# Minibinder variants against SsrA-binding protein

The target was SsrA-binding protein from Photobacterium profundum.

Target sequence: MAKKPNKSDNTIAKNRTARHEFAIQDDYEAGLQLQGWEVKAIRNGKVNIAESYVFLRDGEAFISGVTITPLNAASTHVVADPTRTRKLLLNRKEIDKLLGAVNREGQTIVALSMYWKASWVKLKIGTARGKKLHDKRADSKSRDWARDKQRIMKHSTR

Starting binder sequence: PPPIYEVLSKARFLFIRFRSGHLSGEDHERLERYLLRYADSLPPAERREFMARARRVMELVERAEQ

Co-folded model of the target and the binder:
């Protein structure tokens, strides 16, 4: 089926799982720091963002779990790591808001979509809470969770 | 080895999915093992810091559901 001729479809990847599993609180548009091989791979739709998550370090934002599959990987002279951690480009005010959501509200940050904005790759990210699934095993999960806290709390410094 | 902040963020992401019912019991057990093995790979002071931060993540995730 032929693509439409207009430039209205700038989407590279969508994270449909994130929309199903998370309640998005706020969203942000981030730049994404990419290597040349990644830009080429993205133009061919070799991107998966479904298992990605964002972390903050020293006032900067990074994304892990994005898979960008290299084109013709056997012919390249560089080691292309498909799942390498990548830097997100956000302003200070946005970083501060993300820090609050994570550190004070216990939220996570997920990638929602990746798209072209002019010649630049952008990533829509969102602060998120879990969206409850119907779960008849609530008591079992509470016991598993309590066990994990106990193990983490008592883990030795060996 | 990945930095502590990245591992804690992965843990938070997966803990939220577990608490909301979107993570299987097998995946939950794999996460637990991964976190404990990661902790064992750290020098003692960093290990203590990591474990304290991981517990804090669990507490915040738990409270955020209320």
């Amino acid at each position: 089926m032929a693509k439409k001729p207009n430039k209205s479809d700038n989407t590279i990847a969508k994270n449909r799982t994130a929309r199903h599993e998370f309640a998005i609180q706020d969203d942000y548009e981030a730049g994404l720091q990419l290597q040349g091989w990644e830009v080429k791979a993205i133009r061919n739709g070799k991107v998966n963002i479904a298992e990605s998550y964002v972390f903050l370090r020293d006032g900067e934002a990074f994304i892990s779990g994005v898979t960008i599959t290299p084109l013709n990987a056997a012919s390249t002279h560089v080691v292309a790591d498909p799942t390498r951690t990548r830097k997100l480009l956000l302003n200070r005010k946005e970083i501060d808001k993300l820090l609050g959501a994570v550190n004070r509200e216990g939220q996570t940050i997920v990638a929602l979509s990746m798209y072209w904005k002019a010649s630049w790759v952008k990533l829509k990210i969102g602060t998120a809470r879990g969206k409850k699934l119907h779960d008849k095993r609530a008591d079992s999960k509470s016991r598993d969770w309590a066990r994990d806290k106990q193990r983490i709390m008592k883990h030795s410094t060996r | 080895p990945p930095p502590i902040y990245e591992v804690l963020s992965k843990a938070r992401f997966l803990f939220i999915r577990f608490r909301s019912g979107h993570l299987s019991g097998e995946d939950h057990e794999r996460l637990e093992r991964y976190l404990l093995r990661y902790a064992d790979s750290l020098p003692p002071a960093e290990r203590r810091e990591f474990m304290a931060r991981a517990r804090r993540v669990m507490e915040l995730v738990e409270r955020a559901e209320q």

All structures and binding effects described here were predicted by computation, and none was measured.

## 1. F18→W, R19→L and H22→Q

In the starting binder, F18 and R19 of helix 1 lay against target W145, with F18 also reaching K141. Binder loop residue H22 touched target E21 and L133 and hydrogen-bonded to the K131 backbone.

The variant came out behind in the prediction, leaving the start as the running best. Binder Q22 and L19 preserved the old contacts, whereas W18 met target D144, W145 and D148, and binder H28 lost its hold on D148. The larger ring may have crowded that area, although no mutation was tested separately.

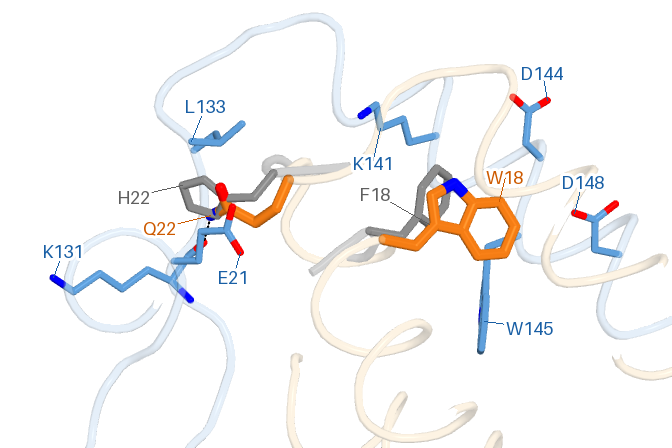
H22→Q and F18→W, with old side chains gray, new ones orange, and target E21, K131, L133, K141, D144, W145 and D148 blue. Throughout, dashed lines are the polar contacts of just the one model drawn; some don't hold up in repeat predictions, and the text doesn't count them.

## 2. S20→Y

Binder S20, in helix 1, rested on target G130 and shared a backbone hydrogen bond with L133.

Tyrosine was predicted to be tolerated, but was not carried forward. The backbone bond disappeared as the ring spread along target G130, K131, K132 and K136, so added packing may have offset the loss.

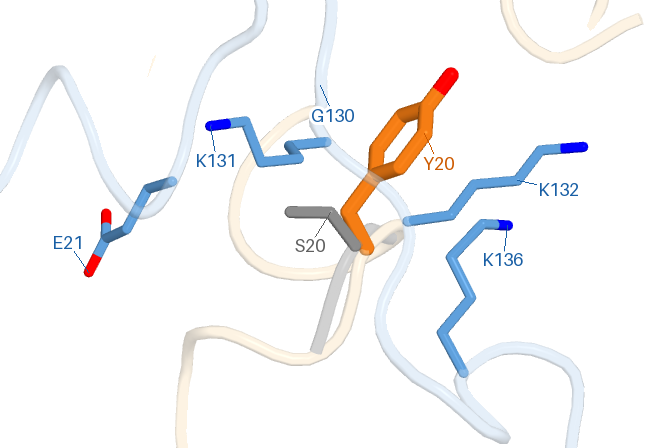
S20→Y beside target G130, K131, K132 and K136.

## 3. M58→I

From helix 3, binder M58 reached W145, D148, K149 and I152 on a target helix.

This variant slightly underperformed in silico and was set aside. Isoleucine gave up target D148 and picked up M153. Flexible methionine probably followed this surface a little better than a shorter, branched side chain.

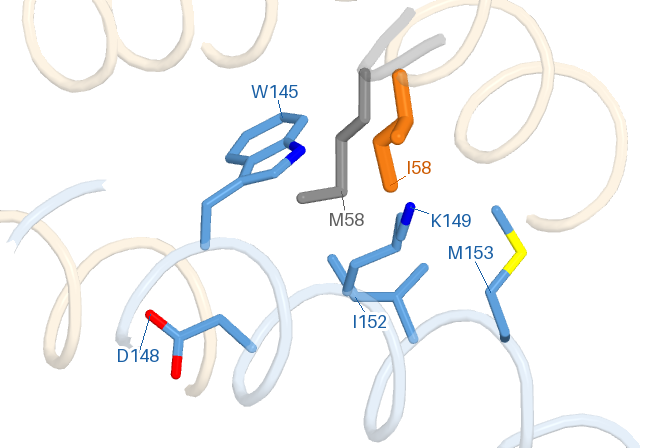
M58→I with target W145, D148, K149, I152 and M153.

## 4. R47→W

Binder R47, in helix 3, touched T157 near the target's C terminus.

The prediction came out about level, and the running best stood. Tryptophan covered target H155 through R158, which suggested that extra contact with this possibly mobile chain end was worth little.

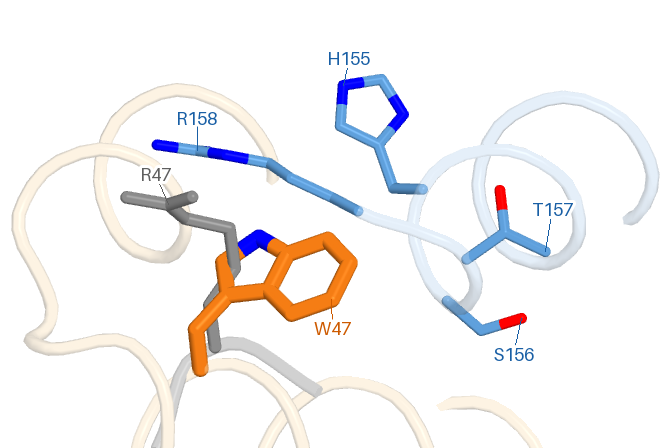
R47→W near target H155, S156, T157 and R158.

## 5. H22→N

This mutation replaced only the binder loop histidine that contacted target E21, L133 and the K131 backbone.

It was predicted to be damaging and was dropped. Asparagine retained only the contact with target E21. It was probably too short to span the site, since the longer glutamine in variant 1 had kept both the packing and the hydrogen bond.

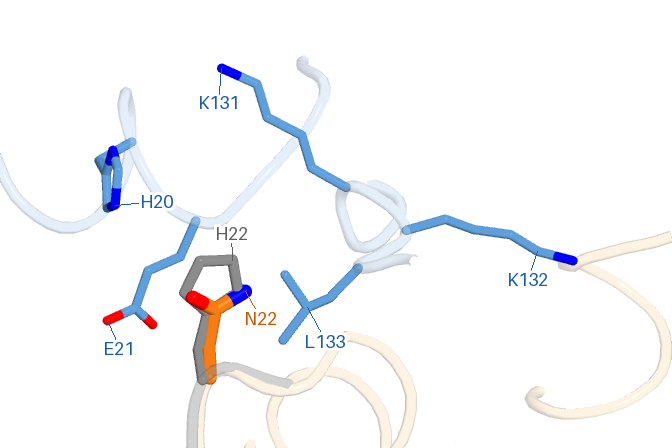
H22→N with target E21, K131 and L133.

## 6. R12→Q, R17→F and R47→Y

In binder helix 1, R12 lay against target V102 and T108, while R17 formed a salt bridge with target E21 and touched F22. Binder R47 contacted target T157.

The combination came out far behind the running best in the prediction and was discarded. The binder could not be placed reliably, so there were no new contacts to interpret. Position 47 had already accepted an aromatic residue, making the loss of one or both helix 1 arginines the likelier cause.

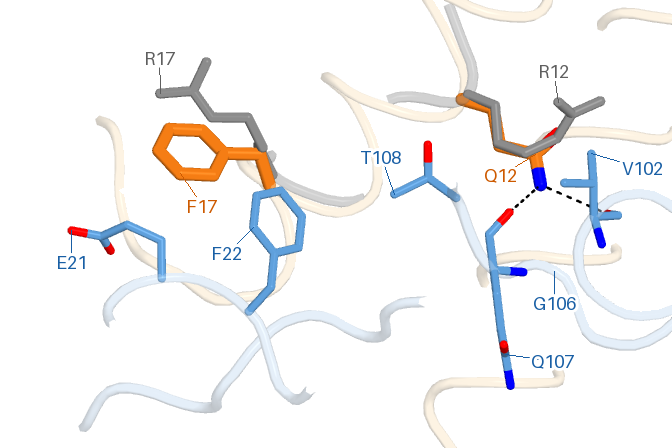
R12→Q and R17→F with target E21, F22, V102 and T108.

## 7. H28→N

Binder H28, in helix 2, both leaned on target D148 and hydrogen-bonded to it.

In silico, the variant roughly matched the running best, which stayed in place. Asparagine kept the hydrogen bond without the packing, so a small donor appeared sufficient opposite this carboxylate.

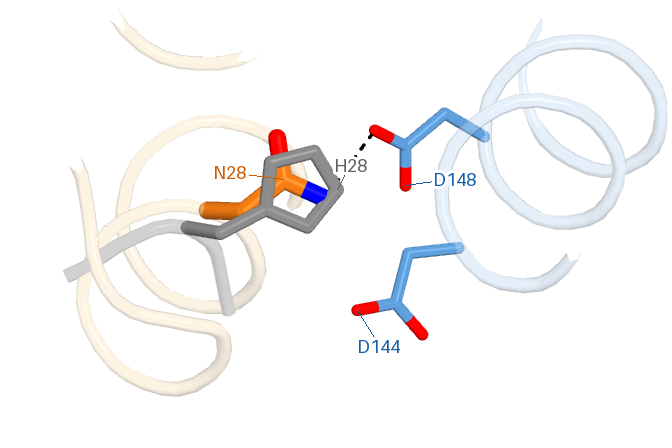
H28→N opposite target D144 and D148.

## 8. E65→H

Near the binder's C terminus, E65 only grazed target K132.

Histidine came out slightly ahead in the prediction and entered the running best. It settled against target G130 and hydrogen-bonded to its backbone, while binder V61 gained contact with target W145. Anchoring the binder's tail to this target loop may explain the small gain.

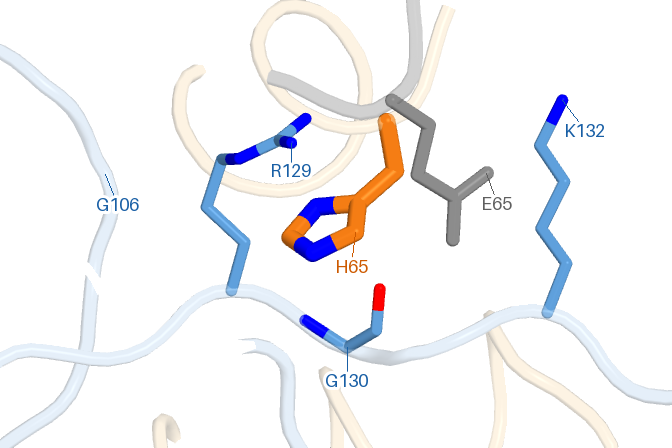
E65→H beside target R129, G130 and K132.

## 9. Y5→D

Early in helix 1, binder Y5 rested against target R57.

The variant outperformed the running best in silico and replaced it. Aspartate still touched target R57, and binder P3 now did too. Charge attraction was a tempting explanation, but no salt bridge appeared in the model. Removing the bulky ring may simply have let this end of the binder sit more comfortably.

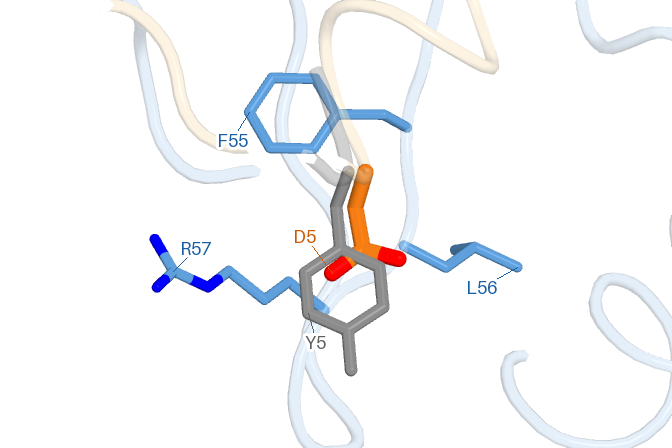
Y5→D near target F55, L56 and R57.

## 10. K10→R

Binder K10, in helix 1, lay against the ring of target Y53.

The exchange was predicted to be neutral, so lysine stayed. Arginine made the same contact, and either long, positively charged side chain seemed able to cover the ring.

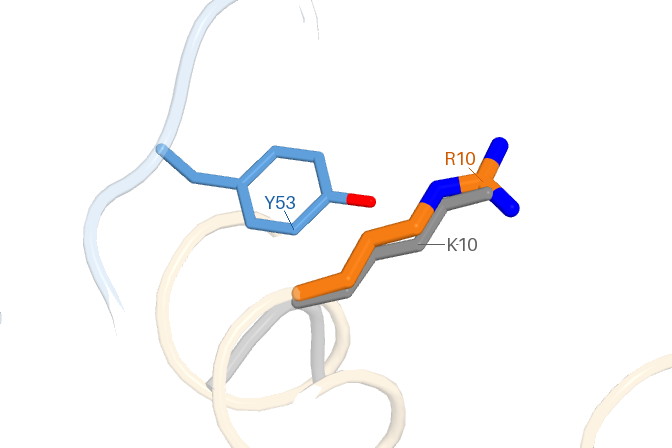
K10→R against target Y53.

## 11. R55→L

In helix 3, binder R55 touched target M153.

Leucine came out neither ahead nor behind in the prediction, and the running best was unchanged. It contacted target K149 as well as M153, presumably standing in for the nonpolar stem of arginine.

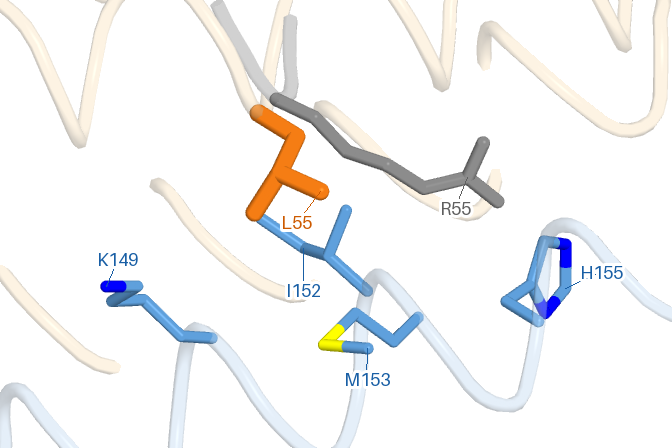
R55→L with target K149, I152 and M153.

## 12. D5→L

This mutation removed the negative charge from binder D5, which sat against target R57.

The variant performed about equally in silico, and aspartate was retained. Leucine also touched target R57. Because an uncharged residue served as well, the gain in variant 9 probably owed more to losing tyrosine than to adding charge.

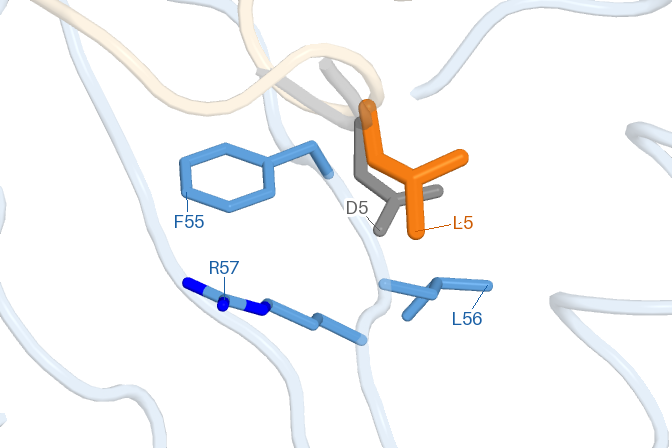
D5→L near target F55, L56 and R57.

## 13. F13→H, F18→L and G21→L

Binder F13 nestled among target F22, Y53 and V110, and binder F18 lay against target K141, D144 and W145. In the binder's loop, G21 only brushed target L133 and K141.

Together the mutations were predicted to be severely damaging, and none was kept. Binder H13 lost target V110, binder L18 held only target W145, and binder L21 met target E21. The whole binder shifted, and its S20 left target G130 and L133. Reduced aromatic packing or loss of the flexible glycine could have contributed, but their effects could not be separated.

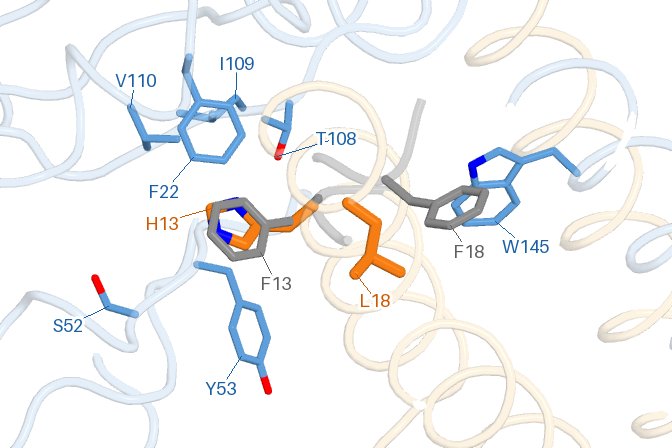
F13→H and F18→L with target F22, Y53, V110 and W145.

## 14. S9→G, E32→I and R55→L

Binder S9, in helix 1, touched target F55, and binder R55 touched target M153. In helix 2, binder E32 formed a salt bridge with target R151 but also sat near the negative charge of target D148.

This set was predicted to be advantageous, and all three mutations joined the running best. Binder I32 lay against target D148 and R151, binder L55 met target K149 and I152, and binder G9 made scant contact. The backbone of binder E6 gained a hydrogen bond to target Y53. Relief of charge repulsion at position 32, or extra room at position 9, may have helped. R55→L alone had been neutral, but neither of the others was isolated.

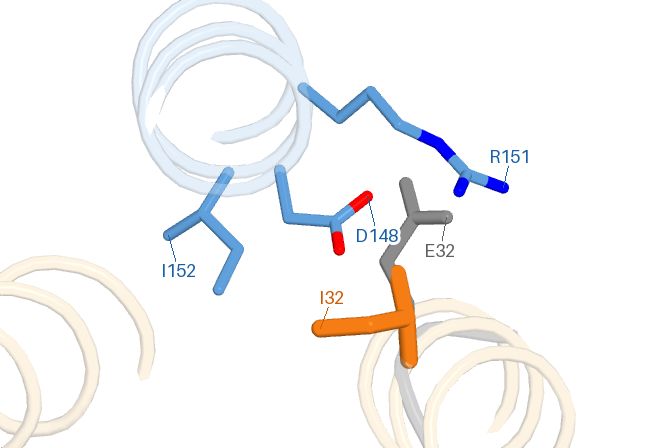
E32→I opposite target D148, R151 and I152.

## 15. I32→H, D40→N and R47→E

In binder helix 2, I32 contacted target D148 and R151, while binder D40 hydrogen-bonded to target H155. Binder R47 by now had no consistent target partner.

The prediction put the variant level with the running best, and it was not adopted. Binder H32 added target I152, binder N40 preserved the hydrogen bond, and binder E47 bonded to target H155 and formed a salt bridge with R158. Histidine, like isoleucine, put no negative charge beside target D148, which fitted the repulsion explanation.

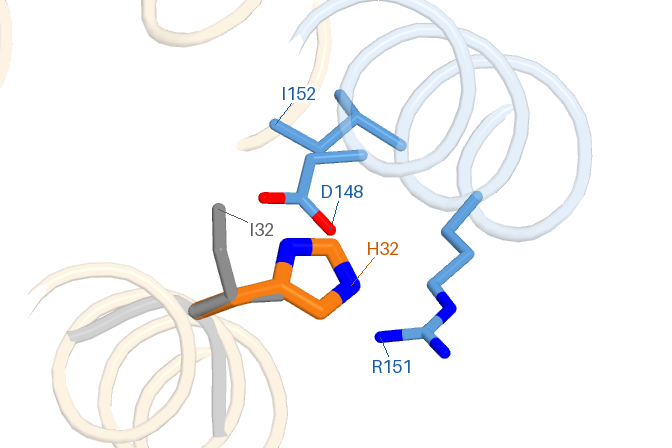
I32→H opposite target D148, R151 and I152.

## 16. L55→F

Binder L55 rested on target K149 and I152.

Phenylalanine made no clear difference in silico, so leucine remained. The ring kept target K149 and traded I152 for M153. With arginine, leucine and phenylalanine all faring similarly, this position appeared permissive.

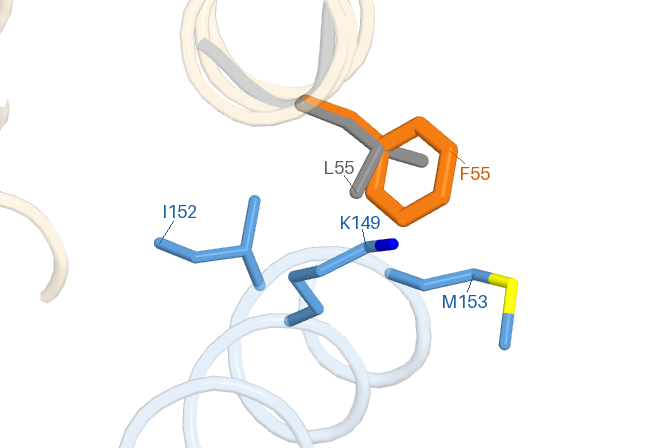
L55→F with target K149, I152 and M153.

## 17. F13→H, S20→W and R33→Q

Binder F13 sat among target F22, Y53 and V110, and binder S20 contacted target G130 and the L133 backbone. In helix 2, binder R33 scarcely reached target R151.

The trio was predicted to be tolerated, without displacing the running best. Binder H13 again lost target V110 but this time hydrogen-bonded to T108. Binder W20 lay along target G130 through K132 and bonded to the G130 backbone, while binder Q33 stayed peripheral. The new bonds may have compensated for lost packing, and F13→H was not necessarily responsible for the result of variant 13.

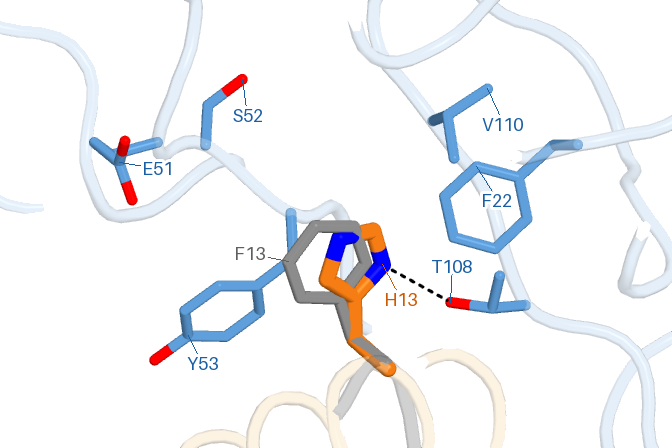
F13→H among target F22, Y53, T108 and V110.

## 18. D5→Y, G9→I and M51→Q

Binder D5 touched target F55 and R57, and binder G9 only skimmed target Y53 and F55. In helix 3, binder M51 lay across target I152, H155 and S156.

The variant underperformed by a wide margin in silico and was rejected. Binder Y5 kept the same partners and binder I9 pressed against target Y53 and F55, while binder E6 lost its backbone bond to the former and its packing on the latter. Binder Q51 replaced methionine's packing with a hydrogen bond to the target I152 backbone. Tyrosine had already been unfavorable at position 5, and crowding at 9 or lost nonpolar contact at 51 may have added to the cost.

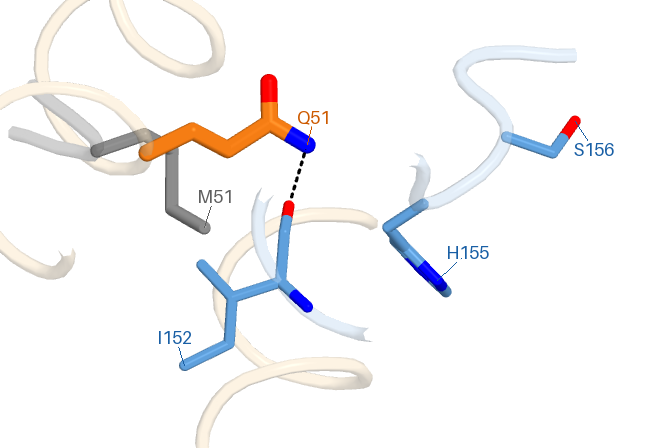
M51→Q beside target I152, H155 and S156.

## The overall best and what the predictions favored

Variant 14 was the overall best. It carried Y5→D, S9→G, E32→I, R55→L and E65→H, and came out far ahead of the start in the prediction, with a confidently modelled interface.

Final binder sequence: PPPIDEVLGKARFLFIRFRSGHLSGEDHERLIRYLLRYADSLPPAERREFMARALRVMELVERAHQ

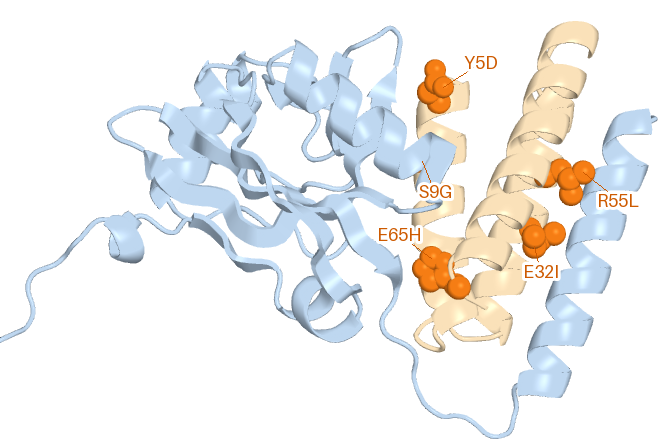
The final complex, with the target pale blue, the binder pale orange, and side chains that differ from the start as orange spheres.

The predictions favored a binder whose first helix covered the target's F22, Y53 and F55 surface. Binder F13 and I16 supplied nonpolar packing, flanked by hydrogen bonds from E6, the long side chain of R12, and the R17 salt bridge to target E21. Aspartate or leucine was preferred to tyrosine at binder position 5, and the best design had glycine at 9. In the following loop, histidine at 22 had the reach to engage target K131 and L133, while histidine at 65 in the binder's tail added a small benefit at target G130.

Along the target helix containing W145 and I152, the favored design placed aromatic F15 and F18 and flexible, nonpolar M51 and M58. It offered target D148 a hydrogen-bond donor at position 28 and an uncharged neighbor at 32. Binder positions 20, 47 and 55 accepted varied side chains, with no clear reward for added bulk.

The predictions argued against tyrosine at binder position 5, asparagine at 22 and, mildly, isoleucine at 58. The largest penalties belonged to combinations: replacing arginines 12, 17 and 47, changing both F13 and F18 along with G21, or enlarging positions 5 and 9 while making 51 polar.